The binder covers a patch of bacterial ribosome-binding factor A (from Pseudomonadota) made of two neighbouring features. One is a loop with a tyrosine and a proline among acidic residues, and the other is a helix that mixes glutamates with nonpolar side chains. The binder is a helical miniprotein of 88 residues. All structures and binding effects described here come from models, and experiments might show otherwise.

The target sequence is: MSVARAERVAGLLRRELADIVQHEFEYDIPRGLISITDVEVARDLSHCKVYVAVLEIEQAPEIVAFLNEHAGQVRHELGKRIRLRLTPSLKFLHDTSSETGQRIEQLLAASRKPR

The starting binder is: PSLEELLKILRKLREEMKKALKEEDFERFERLLEEFERYAKEVEERMKTEEPSEEFKAKFRVVKLPAKNKVKKYKIKKAEKELREKNQ

Predicted structure:
């Protein structure tokens, strides 16, 4: 698969995965707490990295671990929706790109004994 | 039962709580929540003396997260049902 096609497939997967996660885990993860920010798909469609931004960053490790625990369930739903040669395996990762500023704020708050 | 067996019980209760919420069976949800909280407290007490692995501690935190969020969902759905009944 070409680089350009891989980017188009990644966009499709990001949109479908966002919808699947919202509906499959409606009772597990509050609406608005997470968003799928980016998807990186292998050119052979073997695997896919799914980046997740989390509104409350202290919950990010548990949310990412929960999503990975259910990655097979999400992959199954993805396979129903897409017309790719293979349905990639999924690995969820915390998107830390926007959180550097949040970590600085949290470190400043922690040094004041937050309460 | 072992800590791993308690964790399996907690996972099962978490899924049963999800079903109760989907069915709006709030009495069943409340009973399941009480049972979940009892087993979760037992795990917490045993962790003080058995010093479980970091892997087990992480698994325990993961199982509690969806249950906590189901309690939030329960409160909202119960309040919404009561409001609908007042508007009739």
């Amino acid at each position: 698969m070409s680089v350009a096609r891989a980017e188009r497939v990644a966009g499709l997967l990001r949109r479908e995965l966002a919808d699947i996660v919202q509906h499959e885990f409606e009772y597990d993860i509050p609406r608005g707490l997470i968003s799928i920010t980016d998807v990186e798909v292998a050119r052979d469609l073997s695997h896919c990295k799914v980046y997740v931004a989390v509104l409350e960053i202290e919950q990010a490790p548990e949310i990412v671990a929960f999503l990975n625990e259910h990655a097979g369930q999400v992959r199954h739903e993805l396979g129903k929706r897409i017309r790719l040669r293979l349905t990639p395996s999924l690995k969820f990762l915390h998107d830390t790109s926007s959180e550097t500023g949040q970590r600085i704020e949290q470190l400043l708050a922690a040094s004041r004994k937050p309460r | 039962p072992s800590l791993e067996e308690l964790l399996k019980i907690l996972r099962k209760l978490r899924e049963e709580m999800k079903k109760a919420l989907k069915e709006e069976d709030f009495e069943r949800f409340e009973r399941l929540l009480e049972e979940f909280e009892r087993y979760a407290k037992e795990v917490e007490e045993r962790m003080k003396t058995e010093e479980p692995s970091e892997e087990f501690k992480a698994k325990f935190r993961v199982v509690k997260l969806p249950a906590k969020n189901k309690v939030k969902k329960y409160k909202i759905k119960k309040a919404e049902k009561e409001l609908r009944e007042k508007n009739q």

In the starting model, the binder's third helix runs across both features. Its Arg61 forms a salt bridge with the target's Glu62, while Val62, Leu65 and Pro66 lie against target residues that include Ile63 and Phe66. Further along, the binder's Asn69, Lys70, Lys73 and Lys77 meet the loop from Glu26 to Pro30. From the first helix, Leu21 and Lys22 rest on the target's Tyr27, Lys18 pairs with Asp28, and Arg14 pairs with Glu69. Edits are always to the binder, and each variant is made from, and compared with, the best design so far.

The first variant changes Val62 to Ala, Leu65 to Ile and Pro66 to Met, and is a poorer predicted binder. These three positions cover the target's Glu62, Ile63 and Phe66, with Pro66 also touching Asp28. The variant has no reliable placement on the target, so its new contacts are unknown. Shrinking one side chain and reshaping two others may spoil the nonpolar fit, though no single edit can be blamed.

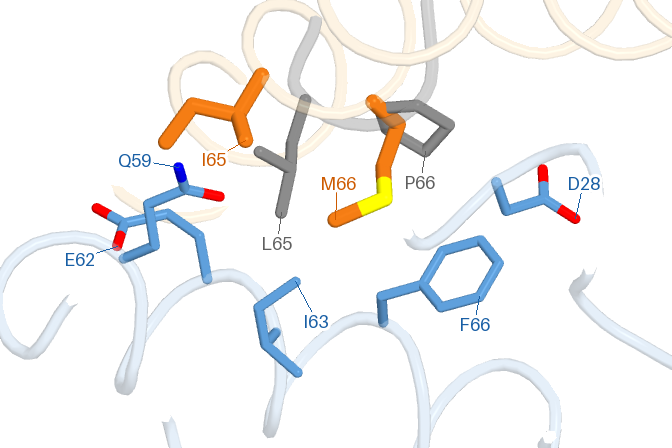
Pro66 to Met and Leu65 to Ile beside the target's Asp28, Glu62, Ile63 and Phe66, with old side chains in gray, new ones in orange and target residues in blue. Throughout, dashed lines are the polar contacts of just the one model drawn; the text counts only contacts that most of the models share.

Ser2 to Thr with Lys77 to Arg is disfavored by the calculation. Ser2 has no lasting contact with the target, whereas Lys77 lies against the target's Tyr27. Arginine keeps the charge but ends in a broad, flat group that may sit differently by the ring. That remains a guess, since the model cannot settle on a bound arrangement.

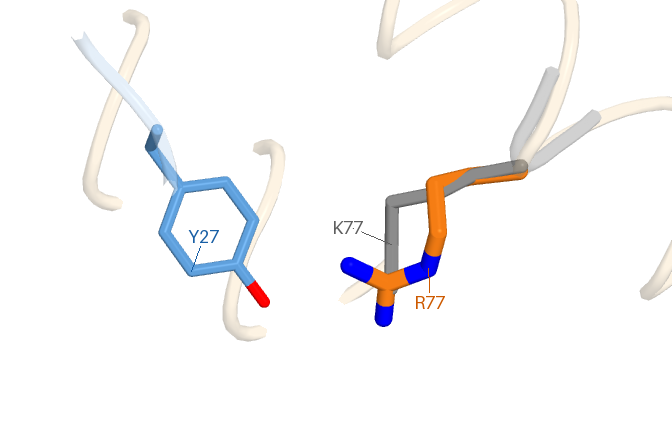
Lys77 to Arg near the target's Tyr27, with the variant overlaid on the earlier design's pose.

Combining Arg14 to His, Pro66 to Leu and Lys77 to Arg gives a poorer predicted binder. Histidine is shorter than arginine and mostly neutral, so it is unlikely to keep the salt bridge to the target's Glu69. The other edits alter the side chains facing Phe66 and Tyr27. With no dependable complex to inspect, the three effects cannot be separated.

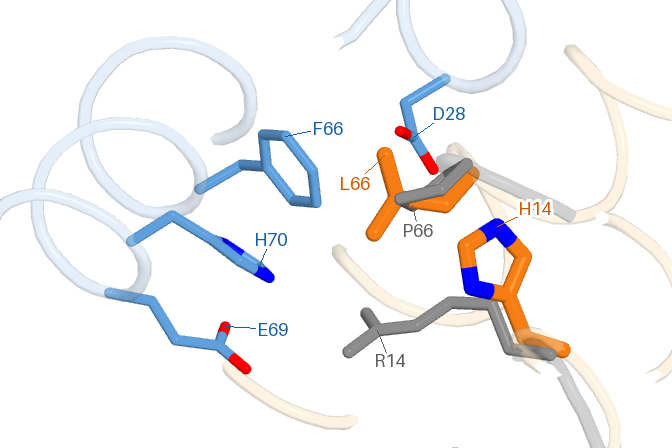
Pro66 to Leu and Arg14 to His near the target's Asp28, Phe66, Glu69 and His70, overlaid on the earlier design's pose.

The calculation disfavors Glu15 to Gly paired with Lys77 to Arg, and leaves the binder's position uncertain. Glu15 does not hold on to the target, but glycine there could loosen the first helix, which carries the residues that cradle the target's Tyr27. The arginine beside that same ring is an equally possible cause.

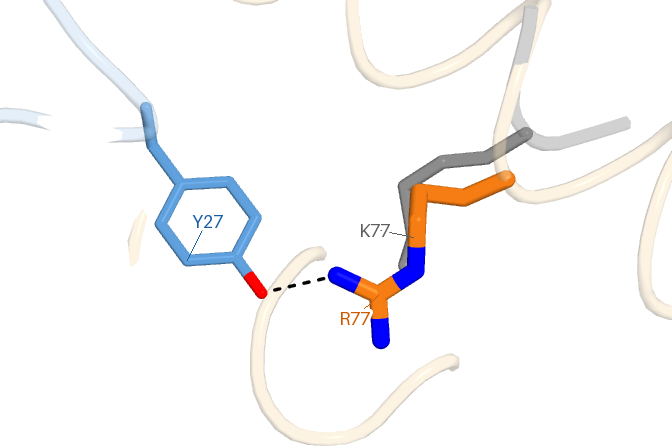
Lys77 to Arg beside the target's Tyr27.

Pro66 to Leu and Lys77 to Arg, as a pair, make a poorer predicted binder, again without a trustworthy placement. Leucine should be chemically at home against the target's Phe66, and it suits a helix better than proline does. Arg77 is common to this variant and the preceding three, which casts suspicion on it, but it never appears alone.

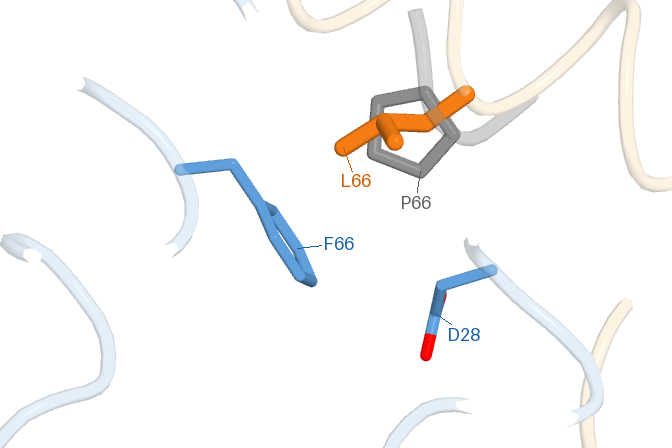
Pro66 to Leu beside the target's Asp28 and Phe66.

A variant carrying Arg14 to Asn, Arg61 to His and Leu65 to Lys is disfavored by the calculation. It removes the arginines that pair with the target's Glu69 and Glu62, and puts a charge where leucine covered Ile63. No clear binding mode emerges. Either the lost charge pairing or the poorer match to a nonpolar spot could be responsible.

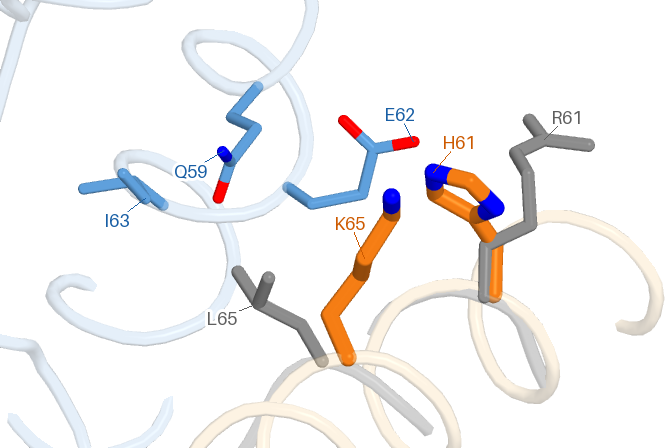
Leu65 to Lys and Arg61 to His near the target's Gln59, Glu62 and Ile63, overlaid on the earlier design's pose.

Changing Leu21 to Ser, Asn69 to Asp and Lys77 to Ala yields a poorer predicted binder, which the model cannot place with confidence. Leu21 and Lys77 both lean on the target's Tyr27, and their short replacements offer the ring much less surface. Asn69 hydrogen-bonds to the backbone of the target's Asp28. Aspartate has a similar shape but cannot donate a side-chain hydrogen bond, and it brings negative charge to an acidic loop.

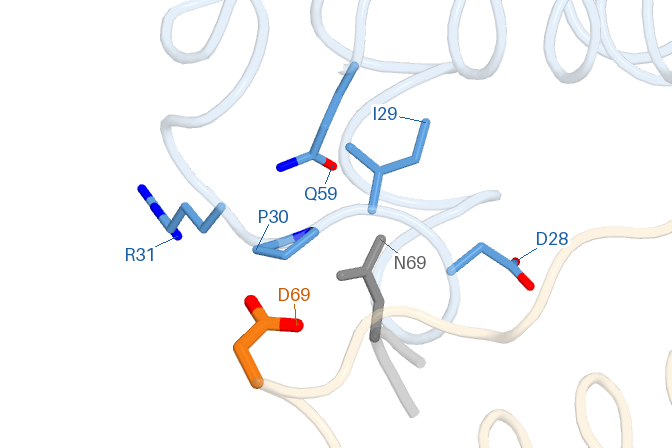
Asn69 to Asp beside the target's Asp28, Ile29, Pro30 and Arg31, overlaid on the earlier design's pose.

Ala67 to Gly together with Lys86 to Leu is disfavored by the calculation, with no well-defined complex. Neither original residue makes steady contact with the target, so contacts do not explain the result. Glycine next to Pro66 may make the middle of the binding helix too flexible.

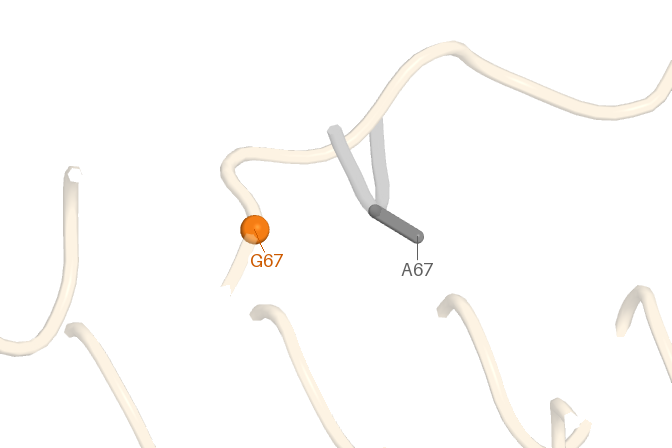
Ala67 to Gly, overlaid on the earlier design's pose, with no target residue near enough to draw.

With Arg14 to His and Ala58 to Met, the design is a far better predicted binder, and both edits are carried forward. Ala58 made no steady contact, whereas methionine reaches the target's Pro61 and Glu62. His14 gives up the salt bridge to Glu69 and gains nothing lasting in its place.

The rest of the interface adjusts. The binder's Val62 now touches the target's Ala65, and Asn69 moves its hydrogen bonding from the backbone of Asp28 to that of Glu26 and Tyr27. Lys18 loses its pairing with Asp28, and Lys77 leaves Tyr27. A long, flexible nonpolar side chain extending the coverage of the target helix is the likeliest source of the gain, although Met58 is not tested alone.

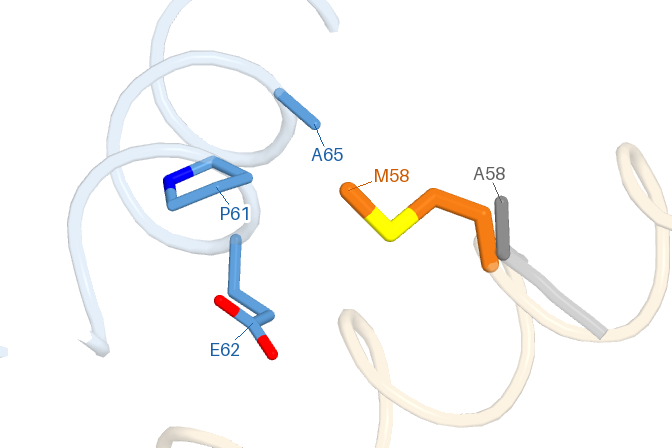
Ala58 to Met beside the target's Pro61, Glu62 and Ala65.

On this new background, Lys59 to Ile with Lys70 to Thr is strongly disfavored by the calculation, and the bound arrangement becomes unreliable. Lys59 only grazes the target's Glu69, but Lys70 lies along Tyr27 and forms a salt bridge with Asp28. Threonine has neither the reach nor the charge to do this, making it the more plausible cause. Both replacements also branch close to the backbone, which is less comfortable in a helix.

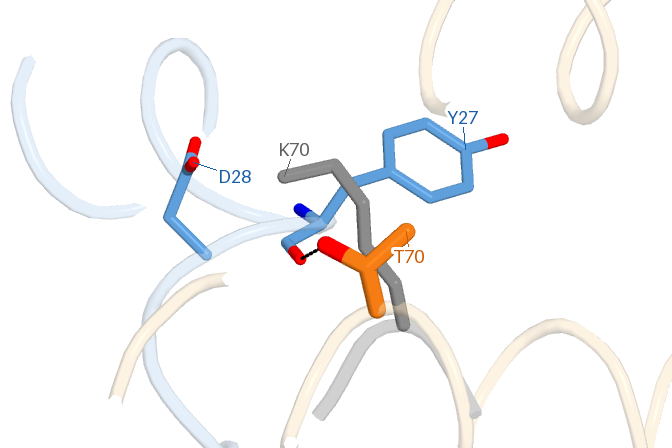
Lys70 to Thr beside the target's Tyr27 and Asp28.

Leu21 to Tyr, Arg61 to Ile and Val62 to Ala together produce a much poorer predicted binder. Tyrosine may crowd the place where leucine meets the target's Tyr27. Isoleucine cannot replace the salt bridge to Glu62, and alanine offers less than valine to Glu62, Ala65 and Phe66. Both parts of the site are altered at once, and the model gives no credible placement that would show which matters more.

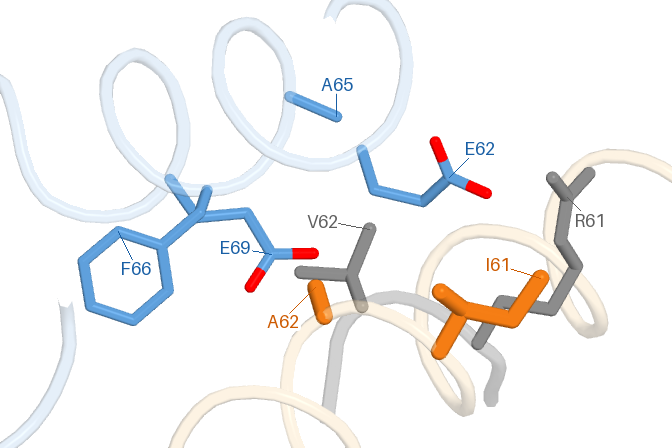
Val62 to Ala and Arg61 to Ile near the target's Glu62, Ala65, Phe66 and Glu69, overlaid on the earlier design's pose.

The calculation strongly disfavors Asn69 to Met combined with Lys70 to Ala. In the best design so far, Asn69 hydrogen-bonds to the backbone of the target's Glu26 and Tyr27, while Lys70 pairs with Asp28. Neither replacement can supply those polar interactions, and the binder no longer finds a definite position. The loop appears to need polar partners here as well as nonpolar cover.

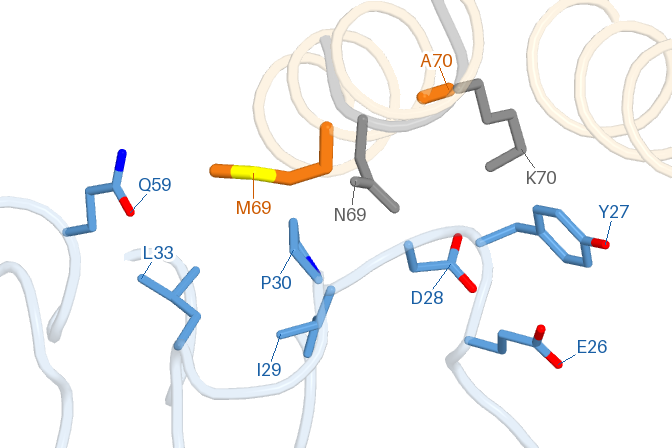
Asn69 to Met and Lys70 to Ala beside the target loop from Glu26 to Pro30.

Lys57 to Leu, Pro66 to Leu and Lys73 to Ile give a better predicted binder, and all three edits are kept. Position 57 has no steady target contact before or after. Leu66 retains the contact with the target's Phe66 and drops the one with Asp28. Ile73 gives up lysine's salt bridge to Glu26 and rests on Tyr27 and Pro30, rings that suit a nonpolar partner.

Elsewhere, the binder's Lys18 regains Asp28, Leu65 reaches Gln59, Asn69 returns to the Asp28 backbone, and Val62 loses Ala65. Better nonpolar packing and a more regular helix may both contribute. Leu66, like His14, appeared earlier in a disfavored combination, so a poor result for a group does not rule out each member.

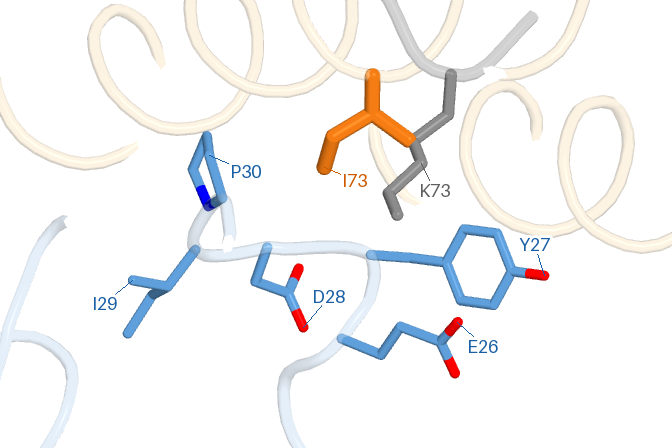
Lys73 to Ile beside the target's Glu26, Tyr27, Asp28 and Pro30.

Val62 to Met with Lys77 to Glu is a poorer predicted binder. Methionine extends valine's contact with the target's Glu62 to Ala65 and Phe66. Glu77 stays against Tyr27 and hydrogen-bonds to it, but loses the salt bridge that Lys77 makes with Glu26 in the best design so far. The binder's Lys70 gains contact with Tyr27, while Leu65 comes off Glu62 and Lys72 off Pro30. Reversing a charge beside the acidic loop may cost more than the added packing returns, or the larger methionine may displace its neighbours.

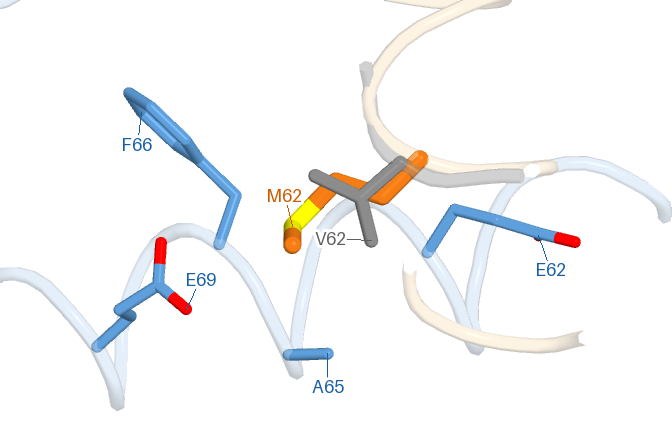
Val62 to Met beside the target's Glu62, Ala65, Phe66 and Glu69.

Lys41 to Ala and Lys75 to Pro are favored by the calculation and carried forward. These positions, in the second and third helices, have no steady contact with the target in either form, so the contacts offer no explanation. Proline could bend the third helix just beyond Ile73, but it usually destabilizes helices, and this result is no general case for using it.

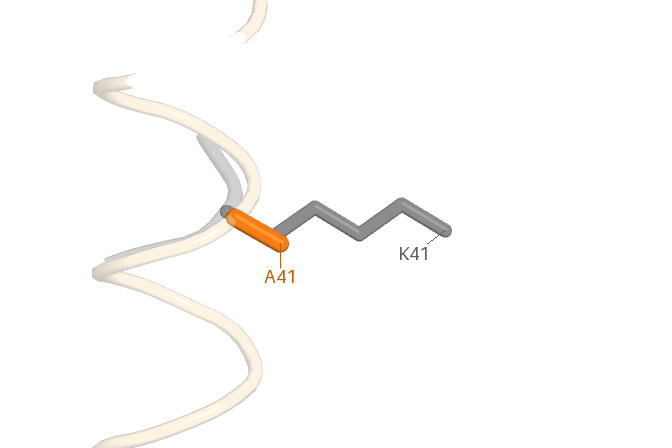
Lys41 to Ala, with no target residue within drawing range.

Leu65 to Ala with Lys70 to Arg makes a far poorer predicted binder, with no convincing bound arrangement. Leu65 spans the target's Gln59, Glu62 and Ile63, a reach that alanine lacks. Lys70 pairs with Asp28 and hydrogen-bonds to the Tyr27 backbone. Arginine preserves the charge but may not fit that geometry, and either edit could account for the loss.

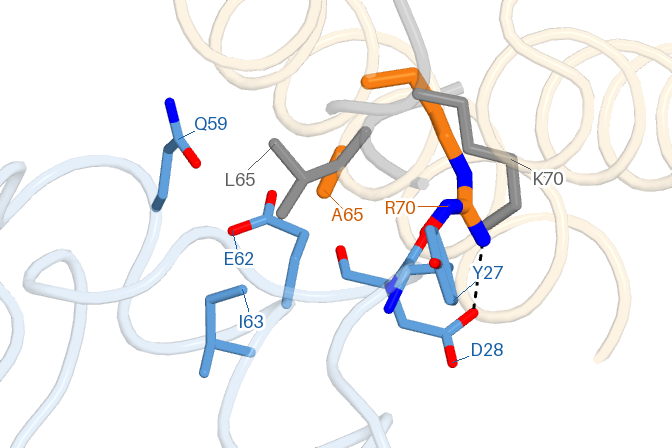
Lys70 to Arg and Leu65 to Ala near the target's Tyr27, Asp28, Gln59, Glu62 and Ile63.

The best design overall carries Arg14 to His, Lys41 to Ala, Lys57 to Leu, Ala58 to Met, Pro66 to Leu, Lys73 to Ile and Lys75 to Pro. It is a far better predicted binder than the start, and its interface is modelled with confidence.

Its sequence is: PSLEELLKILRKLHEEMKKALKEEDFERFERLLEEFERYAAEVEERMKTEEPSEEFLMKFRVVKLLAKNKVKIYPIKKAEKELREKNQ

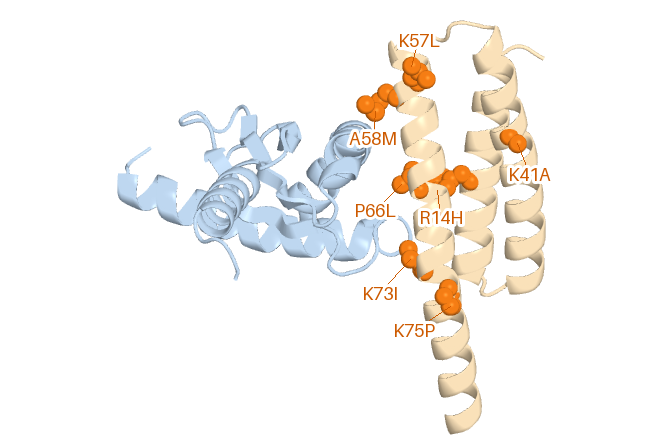
The final complex, with the target in pale blue, the binder in pale orange and side chains that differ from the start as orange spheres.

Against the target helix, the predictions favor a strip of sizeable nonpolar side chains: Met58 on Pro61, Glu62 and Ala65, Leu65 on Gln59, Glu62 and Ile63, and Leu66 on Phe66. The binder's Arg61 and Val62 add to the packing on Glu62. At the loop, they favor nonpolar cover for Tyr27 and Pro30 from Leu21, Ile73 and the stem of Lys22, with Asn69 hydrogen-bonding to the backbone. Positive charges complete the modelled interface, with Lys18 and Lys70 at the target's Asp28, Lys77 at Glu26, Lys72 at Glu56 and Arg11 at Glu69. The starting salt bridges from positions 14 and 73 appear dispensable.

The calculations argue against shrinking Leu21, Val62 or Leu65, replacing Asn69 or Lys70, adding negative charge beside the acidic loop, or putting glycine in the binding helices. Even arginine for lysine at 70 or 77 occurs only in disfavored variants. Every variant combines edits, so these preferences are firmer as a pattern than for any one position.